The surface at stake on the target, a DUF2383 domain-containing protein from Bacillales, was built almost entirely from helices. It offered a binder a broad spread of hydrophobic and aromatic side chains, interrupted by small glycines and alanines and mixed with polar groups, including several lysines.

The target sequence was: MDNHSVAKELNKFLKGIYMGIHAYEHFIEKLDDEGVRAEFQRMQQEHKHNAALIAERIQNLGAVPADDEGIAGSIQGYISSLFLPDSQDAIVDKTLTGEDYYAIQMSEENVRGDLDPESRRLVETVLDTDRKHVEYLNTLKGRV

The starting design, a helical minibinder of 63 residues, was: MTVKEALKKAIDEVAKETDESTSDSEKGRLLLDKVEAISEKYPDEDPDLLFGIKNYIAIHFVN

Computed backbone of the complex, before any changes:
Amino acid sequence: MDNHSVAKELNKFLKGIYMGIHAYEHFIEKLDDEGVRAEFQRMQQEHKHNAALIAERIQNLGAVPADDEGIAGSIQGYISSLFLPDSQDAIVDKTLTGEDYYAIQMSEENVRGDLDPESRRLVETVLDTDRKHVEYLNTLKGRV
Amino acid sequence: MTVKEALKKAIDEVAKETDESTSDSEKGRLLLDKVEAISEKYPDEDPDLLFGIKNYIAIHFVN
Repeated sequence: MDNHSVAKELNKFLKGIYMGIHAYEHFIEKLDDEGVRAEFQRMQQEHKHNAALIAERIQNLGAVPADDEGIAGSIQGYISSLFLPDSQDAIVDKTLTGEDYYAIQMSEENVRGDLDPESRRLVETVLDTDRKHVEYLNTLKGRV
Repeated sequence: MTVKEALKKAIDEVAKETDESTSDSEKGRLLLDKVEAISEKYPDEDPDLLFGIKNYIAIHFVN
């Protein structure tokens, strides 16, 4: 297990988390329902917390953590604003897509066994966060 | 002008050329055309970035 290879993978995930944080900001701005907006704010804060944990792990592996989503992530976020829906239903669908995408990518990395035990445990924590978010978002989508 | 600035300008141009009645697929196609032109204009700058941006648009908005 090469610490530089692990840190490189974690930085990819970190940049993705920053991108998600920015997407949540745009969605929160559009949501009218106070309760739903508050839950989106809480989910955004949980992603911020997970970003900090991953950044610290990258430092402990001897590498430098990304401090933003990078140029690609910033551009992707700006592109998403061109397609940003106004309705709560559309926002929920977009958020589910993003959470599912990251959950798939992180699960694939854990299966490959490329991460050391401490980093794998951290990724599992992030996956648990994503699972809880997907569960909440599905309650909004599944309602009559 | 940087590639980032060119990309932001292209996104702004699509926003000006479209409205709420324009489908996501049409907006995405217009943006892909502009990003392709940027790739040709800046062949030495961040080819991985431009490839990734084209894929992102195609996957998420032109389905």

Nothing was tested at the bench: all structures and effects on binding were computed. Each mutant carried one or more swaps in the binder and was compared with the reference, the best design up to that point. The first reference was the starting design, which could not be placed reliably on the target.

G52F put a large aromatic ring on binder helix 3, at a glycine with no assignable contacts. The mutant was predicted to bind about as well as the reference. It still lacked a dependable pose, so no contact could explain the result, and the swap was dropped.

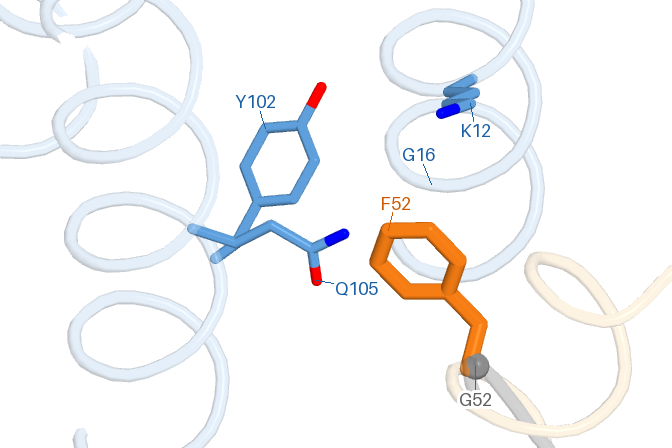
G52F near target K12, G16, Y102 and Q105, with the old side chain gray, the new one orange and target residues blue. These views use one predicted model apiece and draw its polar contacts as dashes; the text follows the consensus of the predictions, so the two can differ.

N55Y replaced an asparagine on the same helix, likewise without a defined partner. This mutant was predicted to bind far more tightly. The binder now settled on the target with Y55 against target Y101. Probably the broad ring gave it an aromatic anchor that a short amide could not supply. The mutant became the reference.

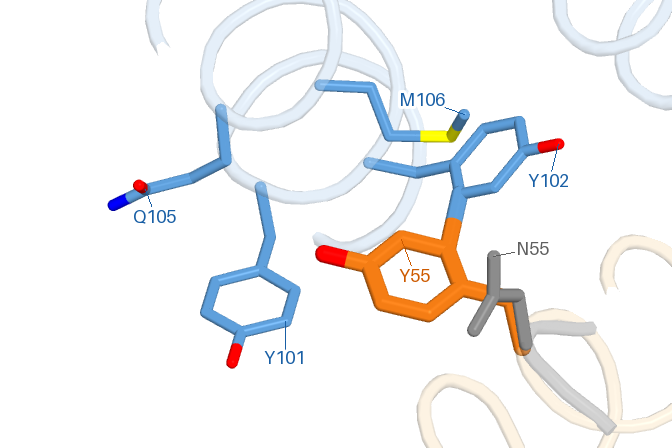
N55Y with target Y101, Y102, Q105 and M106.

N63S shortened the binder's C-terminal residue, which had no lasting contact with the target. Predicted binding was essentially unchanged. Serine found no partner either, so exchanging small polar groups here presumably mattered little. The reference kept N63.

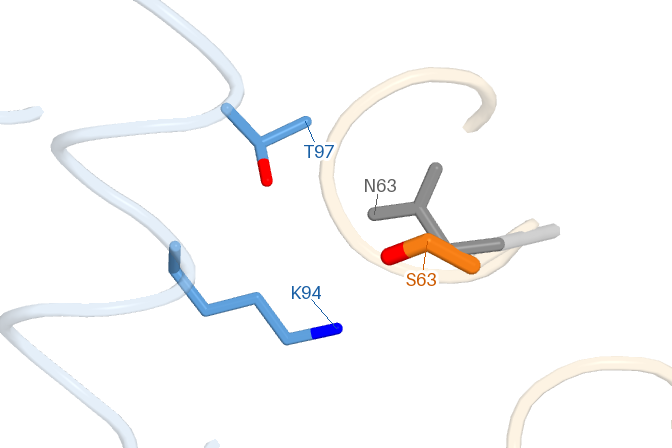
N63S with target K94 and T97.

V14F enlarged a helix 1 valine that rested against target F83. The swap was predicted to impair binding severely, and the binder lost its defined placement. Although two phenylalanines can pack well together, the ring may have been too bulky for the space that valine occupied. V14 stayed.

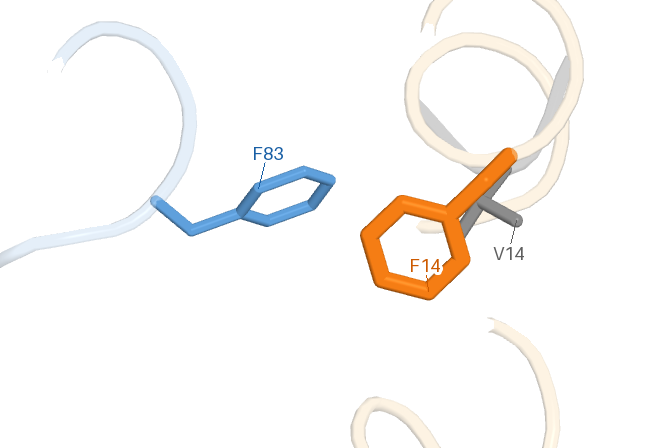
V14F with target F83.

Y56S/H60Y changed two residues a turn apart on helix 3. Binder Y56 had lain against target Q76 and I79 and hydrogen-bonded to S80, while binder H60 had touched target K94 and made a backbone hydrogen bond with it. The pair was predicted to improve binding and was carried forward. S56 still touched target Q76, and Y60 kept the backbone bond while reaching target F27, I79, S80 and L84. Elsewhere, binder Y55 gained target M19, and binder V14 and L31 lost target F83. A tyrosine may have covered this hydrophobic patch better from position 60 than from 56, but neither swap was tried alone.

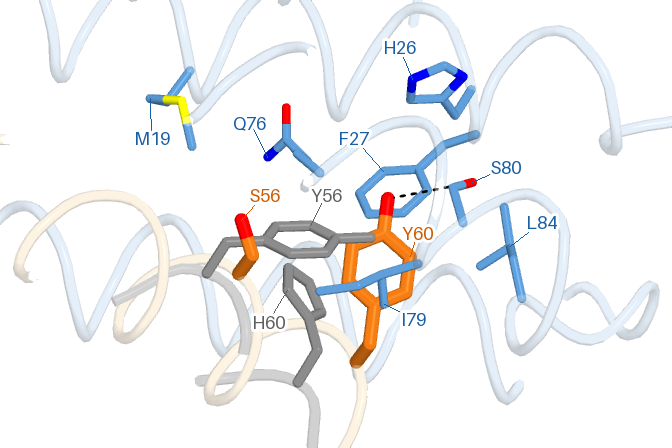
Y56S/H60Y with target F27, Q76, I79, S80 and L84.

G52M gave a long, flexible side chain to a glycine that now just grazed target M19 and A72. The mutant was expected to be a much stronger binder. M52 nestled against target K15, M19 and A72, binder F51 reached target K12, and binder S56 gained a hydrogen bond to target Q76. Methionine likely filled a gap left by glycine. Phenylalanine had made no difference here, but it had been tried before the binder had a settled pose. This mutant became the reference.

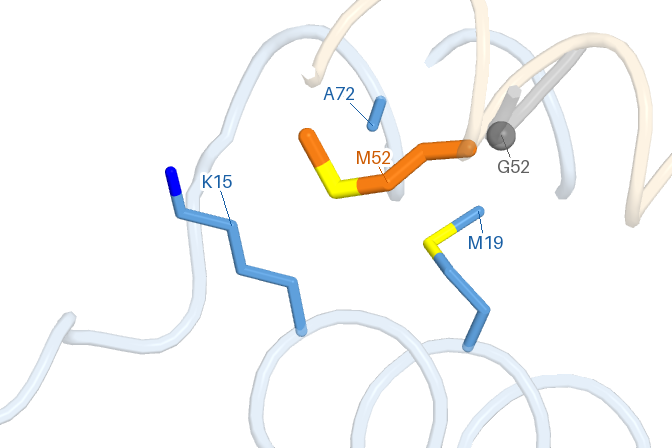
G52M with target K15, M19 and A72.

F61L exchanged a helix 3 ring, which lay on target I79 and F83, for a smaller aliphatic group. The mutant was predicted to bind far worse and was set aside. No reliable pose remained, suggesting that hydrophobicity alone was insufficient and that the patch called for the size or flat face of phenylalanine.

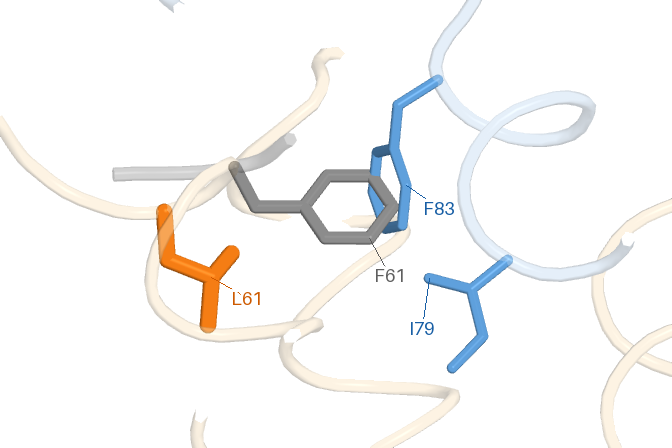
F61L with target I79 and F83.

Y60G removed the side chain that spanned target F27, Q76, I79, S80 and L84, at a residue also hydrogen-bonded to target S80 and K94. A much weaker binder was expected, and it could no longer be placed with confidence. Glycine presumably left the patch uncovered and may also have loosened the end of the helix. Y60 was retained.

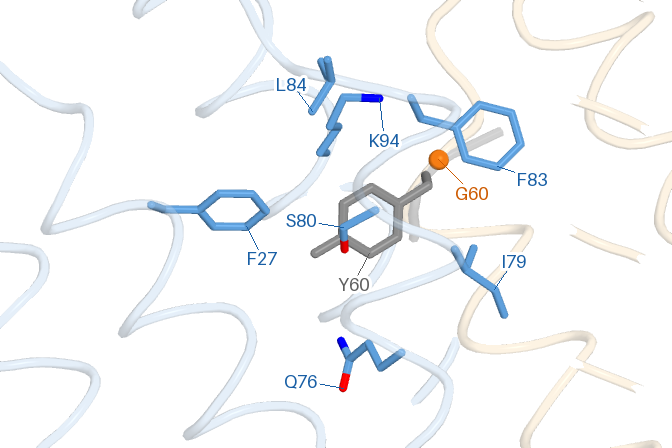
Y60G with target F27, Q76, I79, S80, L84 and K94.

A58R/F61L combined an arginine, replacing an alanine that touched target Y101, with leucine in place of the ring on target I79 and F83. The mutant was predicted to bind far more weakly, had no dependable pose and was discarded. Since F61L alone had done similar harm, little could be concluded about the arginine.

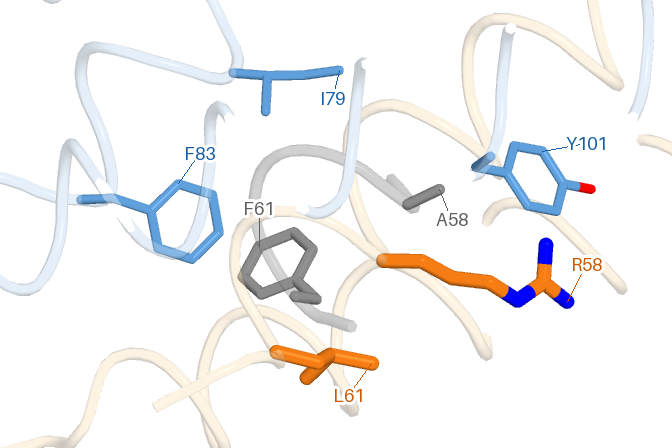
A58R/F61L with target I79, F83 and Y101.

K4H/S56Y altered a helix 1 lysine that brushed target S74 and I75, and the serine bonded to target Q76. Together the swaps were predicted to impair binding greatly, and neither was kept. H4 met target I71 and I75 and hydrogen-bonded to S74, while Y56 met target M19, Q76 and I79. However, binder Y55 lost target Y102, and binder D46 came near the like charge of target E69. The restored tyrosine may have crowded binder M52 and Y60, both absent when it last occupied this position, though its effect was not separated from that of H4.

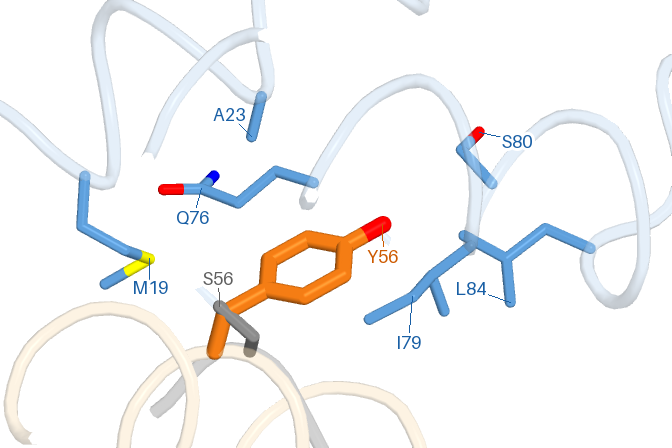
S56Y with target M19, A23, Q76 and I79.

Y55S cut back a tyrosine that by now contacted target G16, M19, G98, Y101 and Y102 and hydrogen-bonded to the G98 backbone. This mutant was predicted to bind much worse, so Y55 remained. Serine only skimmed target Y101. Glycines leave room on a helix surface for a ring to lie close, and serine, like the original asparagine, was probably too small to fill it.

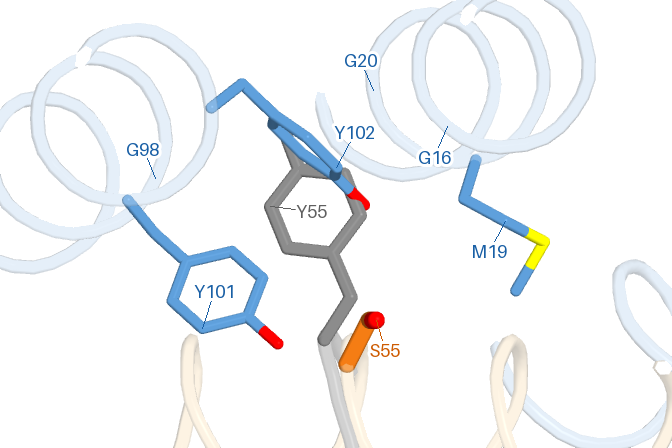
Y55S with target G16, M19, G98, Y101 and Y102.

L7M/F51S changed a helix 1 leucine touching target I75 and a helix 3 phenylalanine lying over target K12 and G16. The result was expected to be a far weaker binder and was dropped. M7 preserved the contact with target I75, whereas S51 had no steady partner. Loss of the ring was thus the likelier cause, though it was not isolated.

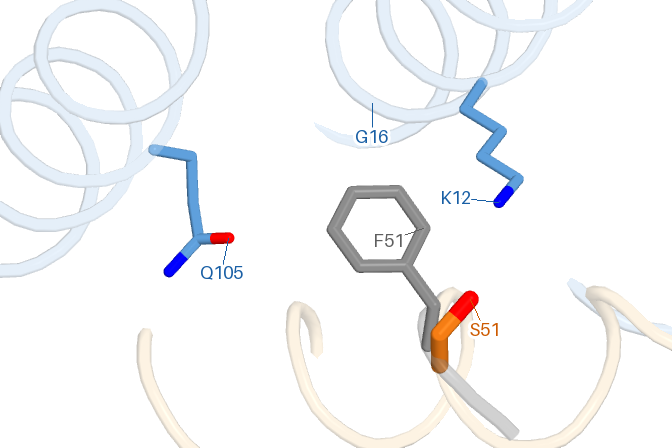
F51S with target K12, G16 and Q105.

M52N placed a short amide where methionine had met target K15, M19 and A72. It was predicted to impair binding sharply and was not adopted. N52 held no lasting contact, and binder F51 and Y55 lost target K12 and Y102, respectively. Asparagine seemed both too short and too polar for this site.

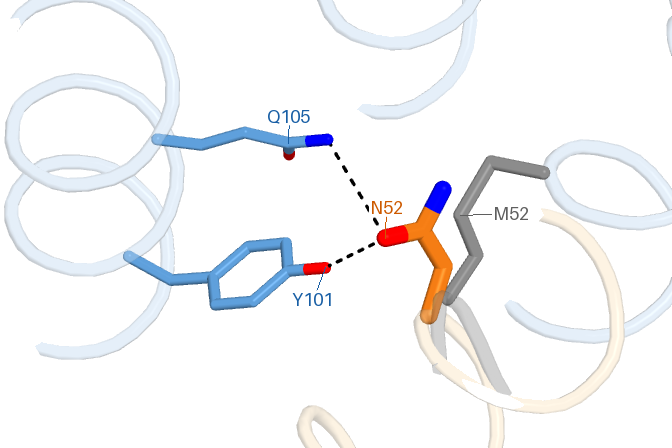
M52N with target Y101 and Q105.

K4L/I59L introduced leucines for the lysine near target S74 and I75 and for a helix 3 isoleucine against target F27. The mutant was predicted to bind much more weakly, leaving the reference unchanged. L4 touched target I75, and L59 met target M19 and G98 instead of F27. The salt bridge from binder D46 to target K15 disappeared, as did the hydrogen bond from binder S56 to target Q76. Either swap could have nudged the binder out of register.

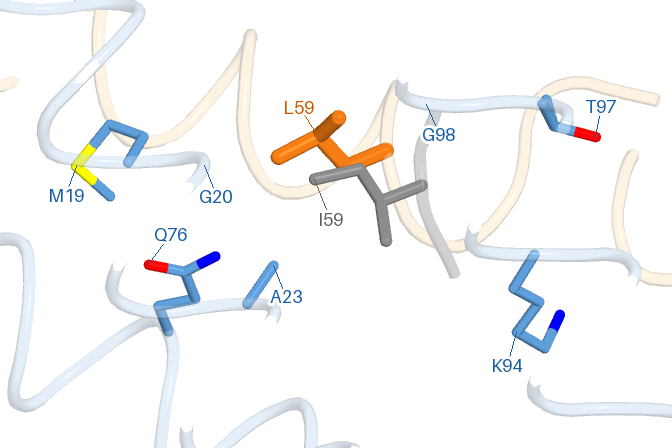
I59L with target M19, A23, K94 and G98.

K4V/F51Q replaced the same lysine, along with the ring over target K12 and G16. This pair was predicted to bind far worse and was discarded. V4 reached target I71, but Q51 made no steady contact, and the salt bridge to target K15 was lost. A second polar replacement had failed to hold the contacts of binder F51, which suggested a need for the ring, although another swap again accompanied it.

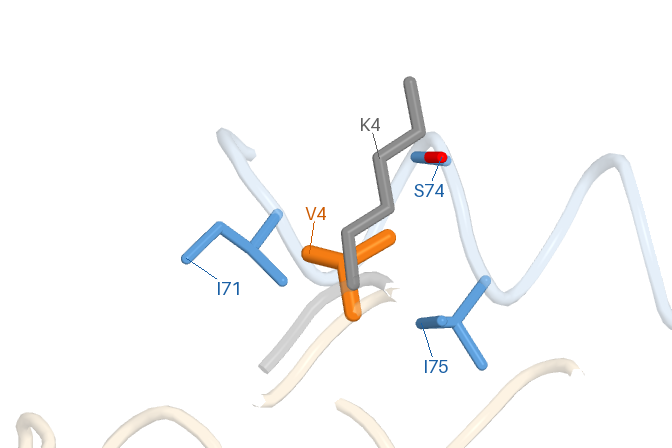
K4V with target I71, S74 and I75.

M52V put a shorter, branched hydrophobic residue in place of the methionine on target K15, M19 and A72. The mutant was expected to be a much weaker binder, and M52 stayed. Valine touched the same residues, but binder S56 and Y60 lost their hydrogen bonds to target Q76 and S80. Perhaps the helix had to shift for valine to reach, whereas methionine could span the distance and bend to fit.

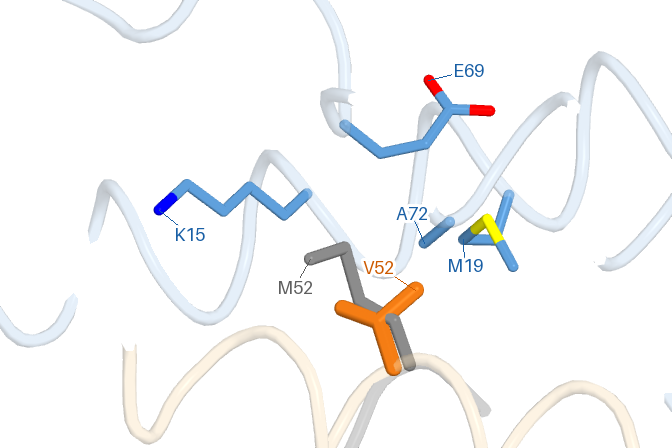
M52V with target K15, M19, E69 and A72.

A58Y/F61I enlarged the alanine beside target Y101 and removed the ring on target I79 and F83. The swaps were predicted to impair binding heavily, left no trustworthy pose and were not kept. Isoleucine may have shared leucine's shortcomings at position 61, but crowding by Y58 could also have contributed.

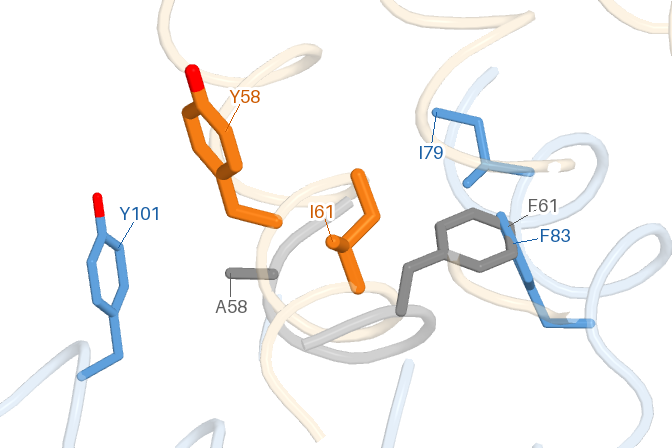
A58Y/F61I with target I79, F83 and Y101.

K27L removed the charge from a helix 2 residue that leaned on target F83. The mutant was predicted to bind far more weakly and was set aside. L27 still touched target F83, now joined by binder I11 and V14, while binder L31, D46 and F51 lost their interactions with target I79, K15 and K12, respectively. Extra packing at one edge may have tilted the binder away from its other contacts.

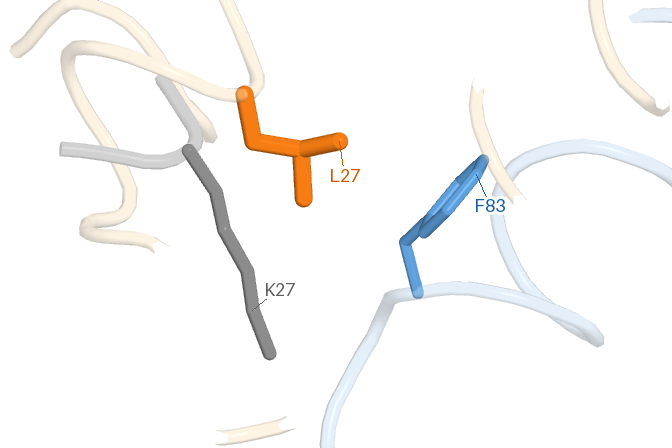
K27L with target F83.

The best design overall carried G52M/N55Y/Y56S/H60Y. It had a confidently modelled interface and was predicted to bind far more tightly than the start.

Its sequence was: MTVKEALKKAIDEVAKETDESTSDSEKGRLLLDKVEAISEKYPDEDPDLLFMIKYSIAIYFVN

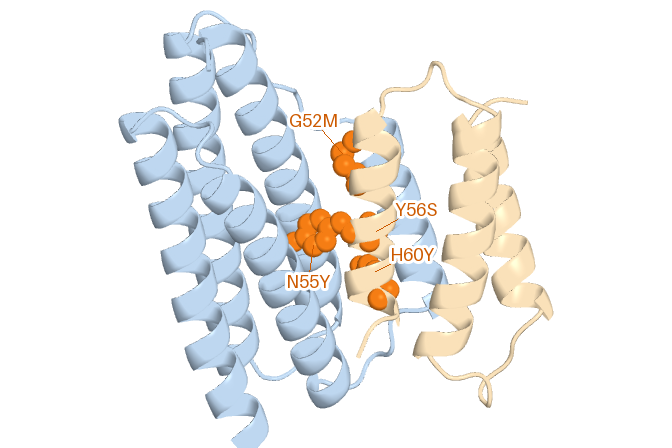
The whole final complex, with the target pale blue, the binder pale orange and the side chains of G52M/N55Y/Y56S/H60Y as orange spheres.

The predictions favored a binder whose helix 3 carried the interface. They called for tyrosine at 55, against target G16, M19, G98, Y101 and Y102; tyrosine at 60, across target F27, I79 and L84; phenylalanine at 61, on target I79 and F83; and a long, flexible hydrophobic side chain, methionine, at 52, between target K15, M19 and A72. Less directly, through paired swaps, they supported a ring at binder position 51, a small polar residue at 56 and isoleucine at 59. They disfavored shrinking these anchors or replacing them with short polar groups, adding a bulky ring at 14, and trading binder K27 for leucine. New hydrophobic contacts at the margins did not pay in the predictions when they came with the loss of existing packing, hydrogen bonds or the salt bridge to target K15.